The target is an HTH araC/xylS-type domain-containing protein from Chryseobacterium, possibly just one domain of it: MGTSLFLNPENETTCSTLISLIEQEYKGASRTELLKAYLKAFCIIIGEQITPQEPLQNDRQRIQELVGLIEKYYITHKETKFYAEKLKISTHHLNDIVRLLRGTTVKKMINQRVVLEAKRELSFGPLL

The starting minibinder has 85 residues: SEEEIAEEAEEAFRALRALLREARRGGGRRGRLRRLRNPRRQVRRILEAIDEEEDDDESSAITTLVIQLAQLAAVLAGLLQPLNN

Here is the predicted structure of the unmutated complex.
Amino acid sequence: MGTSLFLNPENETTCSTLISLIEQEYKGASRTELLKAYLKAFCIIIGEQITPQEPLQNDRQRIQELVGLIEKYYITHKETKFYAEKLKISTHHLNDIVRLLRGTTVKKMINQRVVLEAKRELSFGPLL
Amino acid sequence: SEEEIAEEAEEAFRALRALLREARRGGGRRGRLRRLRNPRRQVRRILEAIDEEEDDDESSAITTLVIQLAQLAAVLAGLLQPLNN
Repeated sequence: MGTSLFLNPENETTCSTLISLIEQEYKGASRTELLKAYLKAFCIIIGEQITPQEPLQNDRQRIQELVGLIEKYYITHKETKFYAEKLKISTHHLNDIVRLLRGTTVKKMINQRVVLEAKRELSFGPLL
Repeated sequence: SEEEIAEEAEEAFRALRALLREARRGGGRRGRLRRLRNPRRQVRRILEAIDEEEDDDESSAITTLVIQLAQLAAVLAGLLQPLNN
């Protein structure tokens, strides 16, 4: 239904810098072509960070559902396709929203959960 | 007037900075954004308007760019409106 905007730290820094450059130029020389260039760069970066037009809050909810599905199935299903099918979207779409909204991949999320469980099991080991 | 444009620019800068902080948190509003028919397209139209703007003098060009800046702030505010009190 709606759409979302997420900025990873790198893009947030870049956009904040662009706003400062626009403000500095506007208050200073006000060189029209430079102001246009900064504004265009800002629009390009922001536009790329808006989730697809199909929107929406569904993608945020899908990420929450993905986390729950990984918790439930990570032992027996380690392939991204399984989770995409459970969420009723394509593998490409799922990885795109995970990359956009979490800065990672579905495979990495699954592997991190597997590694976390392995570390917990080793904590009961007889060694140091 | 020039003073009115400067005030509009200051409000836009302030608003954009606040919106960037909210966007870092992964914000977004379902329902509220329905009125904003296609925010990605709206940003693209603002980009095209900036690119196509060919003003005869610099004062008019600056005024137009401030209007585009304010329009961009409005699009982003609609997208991130959990901050609207």

The site is largely helical. Binder helix 1 runs along target Cys15, Ile19, Ile22 and Tyr26 and reaches the loop holding Leu5 and Leu7. Helix 2 lies against target Lys36, Lys40, Cys43 and Ile50, while helix 3 stretches from target Tyr26 past Phe42 to Leu5.

All structures and outcomes here come from a prediction model, and real binding may differ. Each round makes replacements in the parent sequence, the best design so far, and is compared with it.

## Round 1

G27W, I50K and D51E enter the starting binder. Gly27 has no stable target contact, Ile50 rests on target Lys36, Leu39 and Lys40, and Asp51 forms a salt bridge with that Lys40.

The combination is predicted to be damaging. The binder shifts, and its Trp27 settles on target residues Phe6 to Pro9. Binder Lys50 reaches only target Lys36, hydrogen bonding to its backbone, and the salt bridge disappears. The weakened grip of helix 2 may outweigh the new aromatic contact.

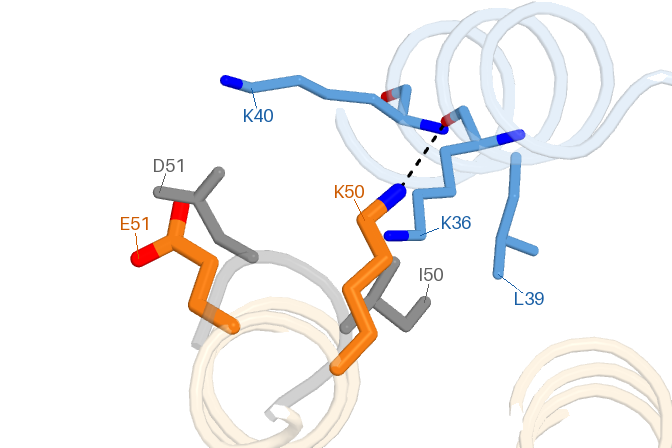
I50K and D51E near target Lys36, Leu39 and Lys40, with the old binder laid onto the new pose; old side chains are gray, new ones orange and target residues blue. Throughout, dashed lines are the polar contacts of just the one model drawn; only those that persist from model to model count as bonds in the text.

## Round 2

I5V, P39M and I50V come next. Binder Ile5 grazes target Tyr26, Pro39 sits against target Thr3 and Ile50, and the binder's own Ile50 covers target Lys36, Leu39 and Lys40.

Here the prediction is damaging. Both valines keep the old contacts, but Met39 only brushes target Ile50, and binder Leu79 leaves target Thr3. Trading a compact, rigid proline for a flexible chain may loosen this corner.

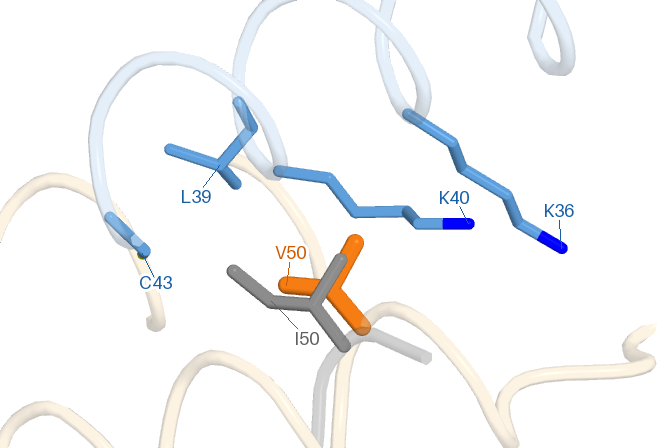
I50V beside target Lys36, Leu39, Lys40 and Cys43.

## Round 3

N38D changes a binder loop residue with no lasting target contact, and L69F enlarges a leucine that just reaches target Leu39.

The pair is predicted to be severely damaging. Phe69 meets target Ile22 and Leu39, but binder Leu72 loses target Cys43, and binder Asp55 approaches the like charge of target Glu33. The ring may wedge helix 3 out of place, although an effect of Asp38 cannot be excluded.

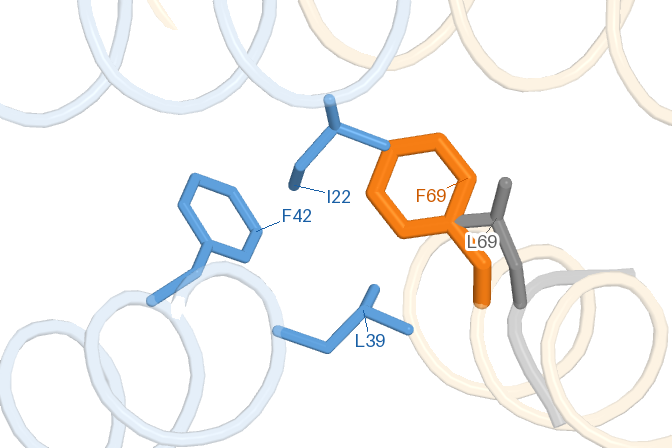
L69F with target Ile22, Leu39 and Phe42.

## Round 4

The replacements are A6E, R40K and V66I. Binder Ala6 skims target Tyr26, Val66 leans on it, and Arg40 contacts target Ile50 and hydrogen bonds to its backbone.

All three together are predicted to be tolerated. Glu6 and Ile66 meet the tyrosine as before, while binder Lys40 gives up the hydrogen bond, which therefore seems dispensable. With no clear gain, the parent sequence stays.

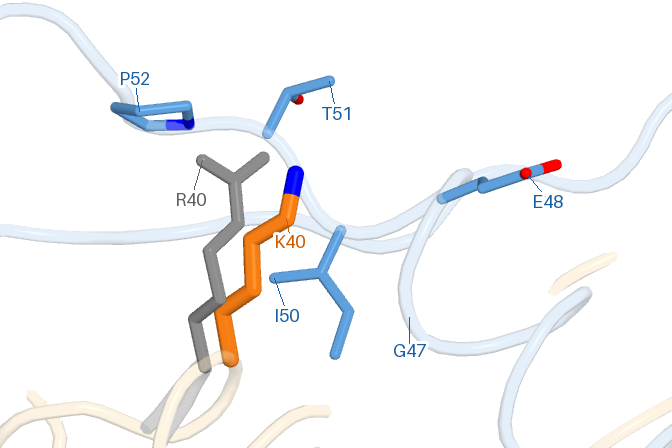
R40K near target Gly47, Glu48, Ile50, Thr51 and Pro52.

## Round 5

R29K joins R40K and I50V. Binder Arg29 lightly touches target Thr3, Arg40 holds target Ile50, and binder Ile50 lies across target Lys36, Leu39 and Lys40.

Again the set is predicted to be tolerated, and it is not carried forward. The new lysines make little or no contact, while Val50 keeps the isoleucine's partners. Valine thus appears adequate, which points to the other replacements in round 2.

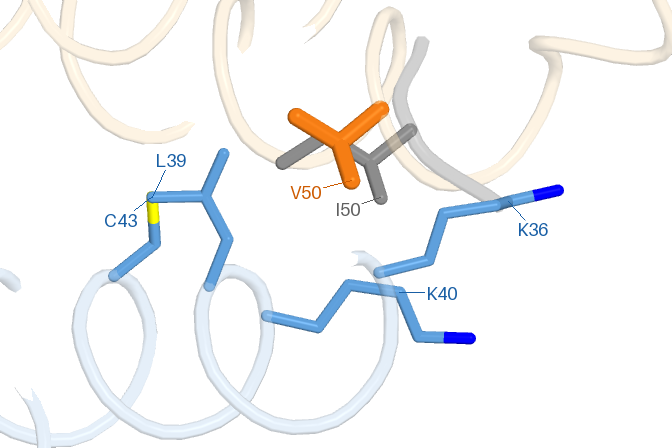
I50V against target Lys36, Leu39, Lys40 and Cys43.

## Round 6

I50A, I62S and V66E alter three nonpolar binder residues. Ile50 covers target Lys36, Leu39 and Lys40, Ile62 touches target Tyr26 and Ser30, and Val66 shares that tyrosine.

Severe damage is predicted, and the binder cannot be placed reliably. Removing hydrophobic surface from two helices while putting a charge beside the ring is a plausible cause.

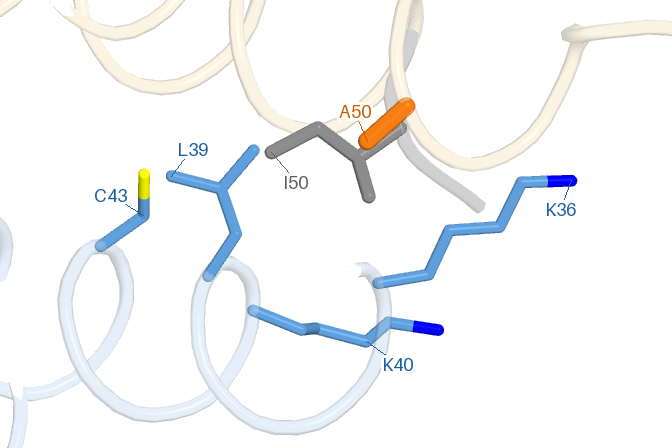
I50A with target Lys36, Leu39, Lys40 and Cys43.

## Round 7

F13Q replaces the binder ring lying on target Ile22, Glu23 and Tyr26. L76P replaces a leucine resting on target Phe42.

These replacements are predicted to be severely damaging, leaving no trustworthy pose. Glutamine lacks the broad nonpolar face of phenylalanine, and proline tends to break helices, so either could be responsible.

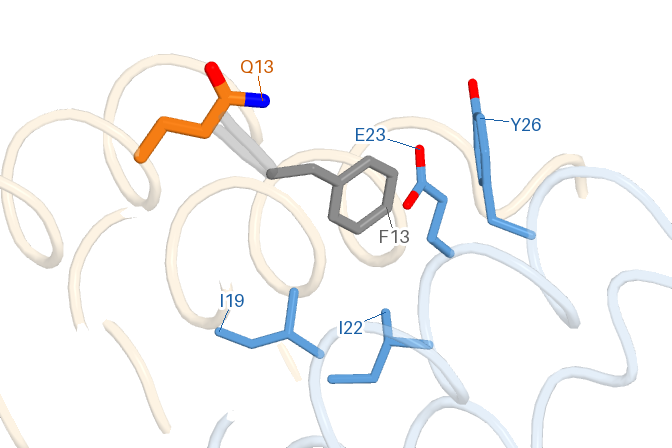
F13Q near target Ile19, Ile22, Glu23 and Tyr26, with the variant laid onto the earlier pose.

## Round 8

A23R is paired with V66L. Binder Ala23 nestles against target Leu5 and Leu7, with a backbone-to-backbone hydrogen bond to Leu7. Val66 contacts target Tyr26.

The predicted effect is strongly damaging. Leu66 still meets the tyrosine, whereas Arg23 exchanges the alanine's contacts for a hydrogen bond to the backbone of target Leu5. A long side chain probably prevents close approach to this loop.

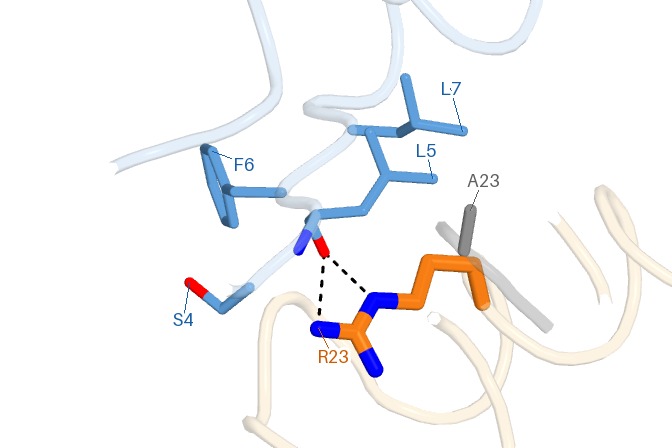
A23R beside target Ser4, Leu5, Phe6 and Leu7, with the old binder laid onto the new pose.

## Round 9

V43T, I50A and D51E all fall in helix 2. Binder Val43 touches target Cys43, Ile50 spans target Lys36, Leu39 and Lys40, and Asp51 pairs with that Lys40.

This trio is predicted to be damaging. None of the new residues holds a contact, and binder Leu47 loses target Ile44. With less nonpolar surface, the helix seems to disengage in part, and glutamate again makes no salt bridge.

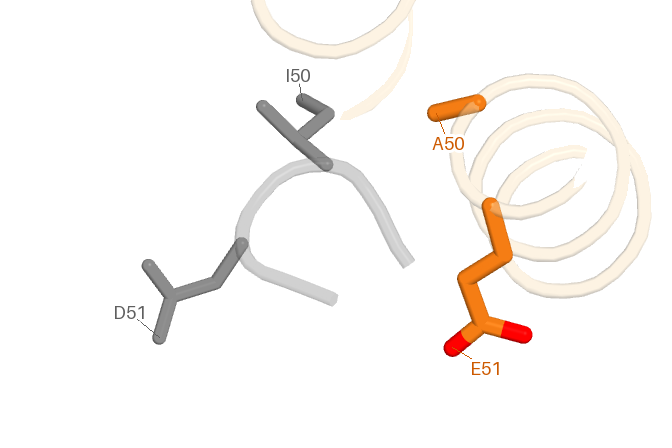
I50A and D51E, with the old binder laid onto the new pose and no target residue near enough to draw.

## Round 10

R29Y changes the binder arginine that grazes target Thr3, and L76F changes the leucine on target Phe42.

The model predicts a damaging result. Tyr29 finds no stable partner. Phe76 lies on target Ile46 and Ile50 instead of Phe42, which binder Leu20 also loses. The larger ring may disturb the fit around that target phenylalanine.

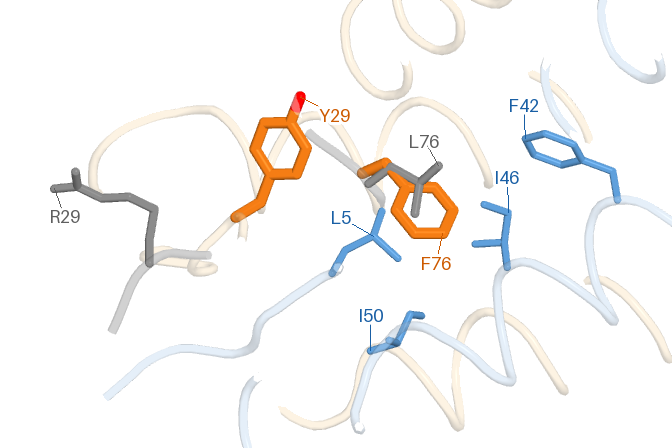
L76F and R29Y, with target Leu5, Phe42, Ile46 and Ile50.

## Round 11

A9P, D51A and L80F are combined. Binder Ala9 sits on target Tyr26, Asp51 pairs with target Lys40, and Leu80 touches target Leu5.

Together they are predicted to be damaging. Pro9 and Phe80 keep the same partners, but Ala51 cannot form a salt bridge. That loss is one likely cost, and proline strain in helix 1 is another.

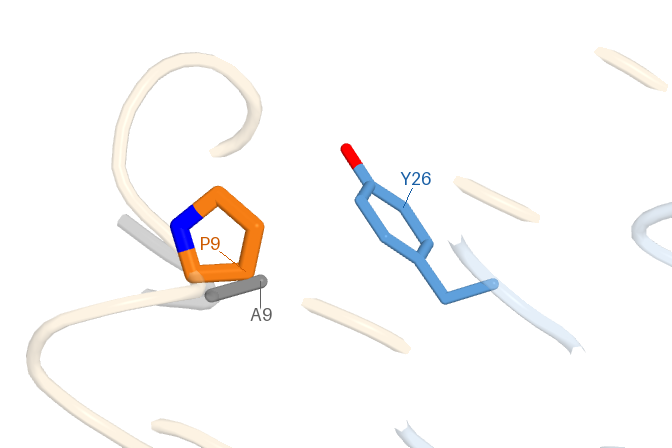
A9P beside target Tyr26.

## Round 12

This round tries R30L, A61L and L79E. Binder Arg30 contacts target Gln57, Ala61 brushes target Thr32, and Leu79 lies among target Thr3, Leu5 and Ile50.

The prediction is severely damaging. The binder moves, bringing its Leu30 onto target Ser4, Gln53 and Leu100, while Leu61 and Glu79 hold no contact. Binder Ala23 also loses its backbone hydrogen bond. A carboxylate probably suits the largely nonpolar surroundings of position 79 poorly.

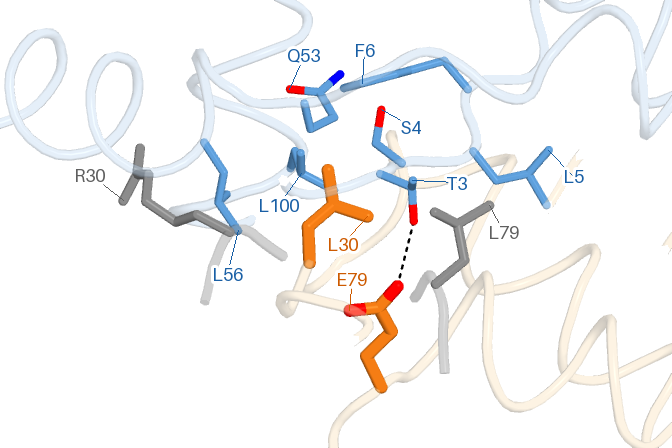
R30L and L79E near target Thr3, Leu5, Gln53 and Leu100, with the old binder laid onto the new pose.

## Round 13

L20Y and N38E accompany L79E. Binder Leu20 fits among target Cys15, Ser16, Ile19 and Phe42, Asn38 has no regular partner, and Leu79 touches target Thr3, Leu5 and Ile50.

No dependable pose emerges, and the set is predicted to be severely damaging. Tyrosine may crowd its pocket, but Glu79, shared with round 12, is also suspect.

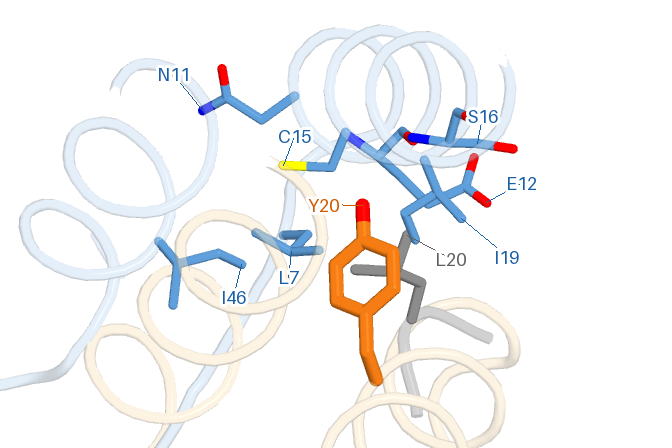
L20Y near target Leu7, Cys15, Ser16 and Ile19, with the variant laid onto the earlier pose.

## Round 14

I5T and L33R change binder residues that only skim the target, at Tyr26 and Thr3 respectively.

The pair is predicted to be advantageous and becomes the parent sequence. Thr5 still grazes the tyrosine, and Arg33 has no stable partner, so contacts do not explain the gain. Polar side chains may simply suit these peripheral positions.

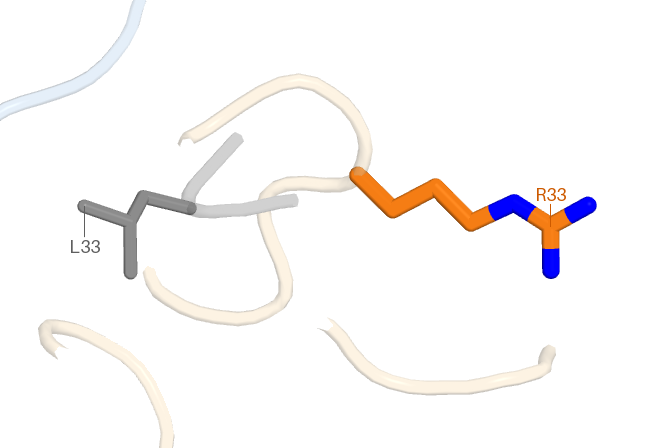
L33R, with the old binder laid onto the new pose and no target residue near enough to draw.

## Round 15

R17D and V66I enter the new parent sequence. Binder Arg17 lies on target Ile19, hydrogen bonds to Ser20 and forms a salt bridge with Glu23. Val66 rests on target Tyr26.

The outcome is predicted to be severely damaging, with the binder's position left uncertain. Since V66I was tolerated in round 4, Asp17 is the likelier cause. It is much shorter than arginine and would repel the target glutamate.

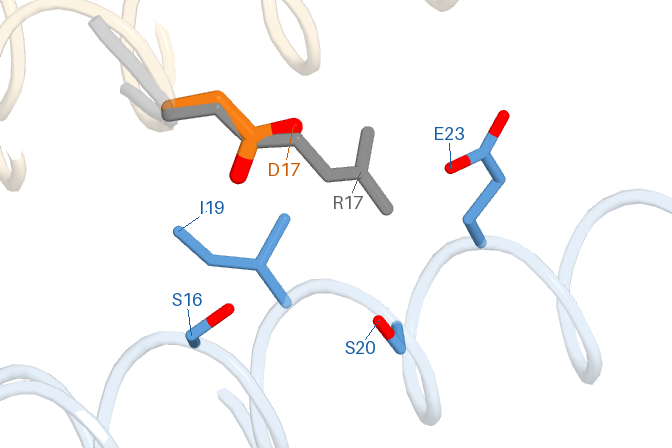
R17D with target Ser16, Ile19, Ser20 and Glu23.

## Round 16

T5N, L20F and L72M are made together. Binder Thr5 grazes target Tyr26, Leu20 occupies the pocket by target Cys15, Ser16, Ile19 and Phe42, and Leu72 touches target Phe42 and Cys43.

They are predicted to be damaging. Asn5 gains a backbone hydrogen bond with target Tyr26, Phe20 spreads to target Leu7, Glu12 and Ile46, and Met72 also reaches Ile46. However, binder Arg17 loses target Ile19 and Ser20, and Ala23 loses its packing on target Leu5. Extra bulk at position 20 may displace its neighbours in helix 1.

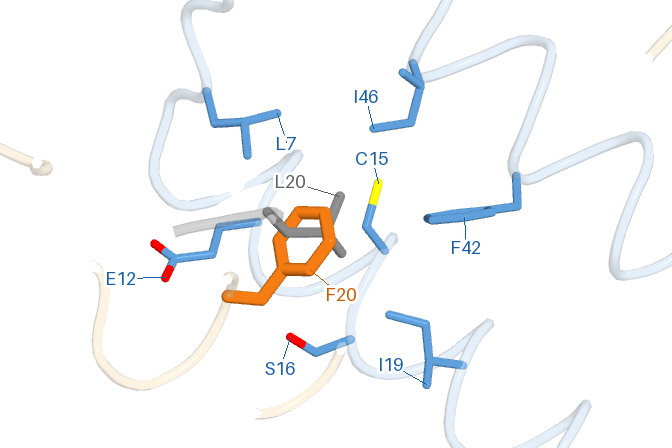
L20F among target Leu7, Glu12, Cys15, Ile19, Phe42 and Ile46.

## Round 17

R35G removes a binder loop side chain with no lasting target contact. E58S shortens one that brushes target Ala29, Ser30 and Thr32.

Both together are predicted to be tolerated, and the parent sequence is retained. Gly35 remains free and Ser58 just reaches target Thr32, suggesting that neither position contributes much.

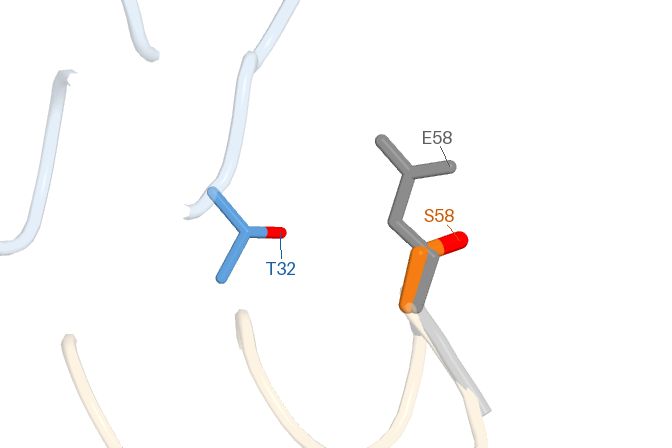
E58S near target Thr32, with the old binder laid onto the new pose.

## Round 18

The replacements are L20V, R40K and A61Q. Binder Leu20 contacts target Cys15, Ser16, Ile19 and Phe42, Arg40 leans on target Ile50, and Ala61 lightly touches target Thr32.

This combination is predicted to be advantageous and is carried forward. Val20 fits against target Leu7, Glu12, Cys15 and Phe42, and binder Lys40 keeps its contact with target Ile50. Gln61 hydrogen bonds to target Thr32, which binder Ile62 now also meets. R40K appeared in two tolerated sets, so the smaller valine or the new hydrogen bond more likely explains the gain, though neither is tested alone.

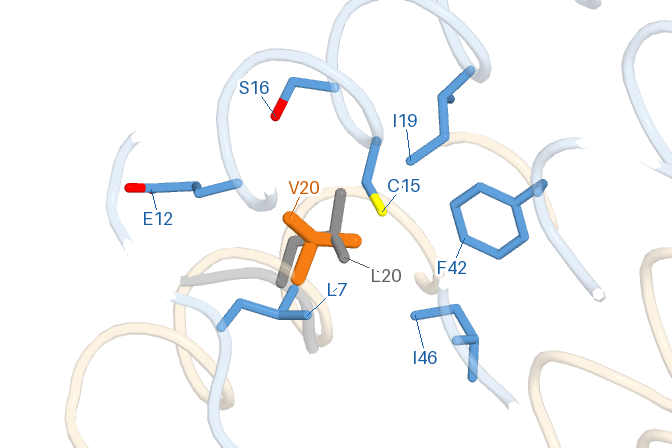
L20V among target Leu7, Glu12, Cys15, Ser16, Ile19 and Phe42.

## The resulting design and its interface

The best design overall carries I5T, L20V, L33R, R40K and A61Q, and its interface is modelled with confidence: SEEETAEEAEEAFRALRALVREARRGGGRRGRRRRLRNPKRQVRRILEAIDEEEDDDESSQITTLVIQLAQLAAVLAGLLQPLNN

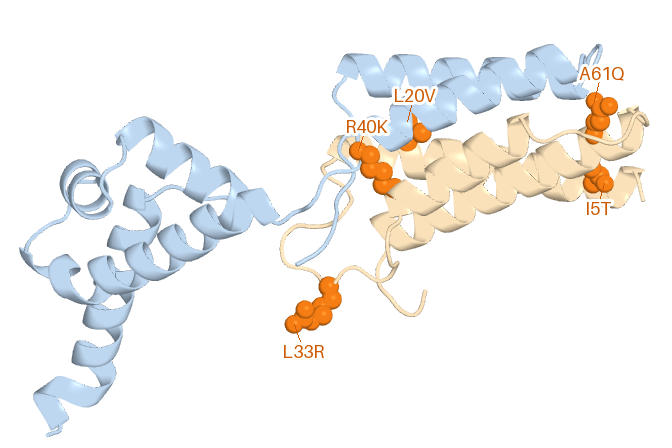
The whole complex, with the target pale blue, the binder pale orange and side chains that differ from the start as orange spheres.

Because replacements come in groups, preferences at single positions are inferences. On helix 1, the predictions favor Phe13 against target Ile22 and Tyr26, and a positive Arg17 facing target Glu23. Position 20 appears to suit a compact aliphatic residue, and a small Ala23 allows backbone pairing with target Leu7.

On helix 2, they favor nonpolar Pro39 and Val43, isoleucine or valine at 50, and Asp51 opposite target Lys40. On helix 3, they favor aliphatic residues at 62 and 66 beside target Tyr26, leucine at 76 by target Phe42, and leucine at 79 by target Thr3 and Ile50. Polar residues fit the margins, as with binder Thr5, Arg33 and Gln61.

The predictions argue against aromatic rings at binder positions 20, 69 and 76, acidic residues at 17, 66 and 79, a long side chain at 23, and new prolines within helices. Added contacts seem to be worth little when they displace existing ones.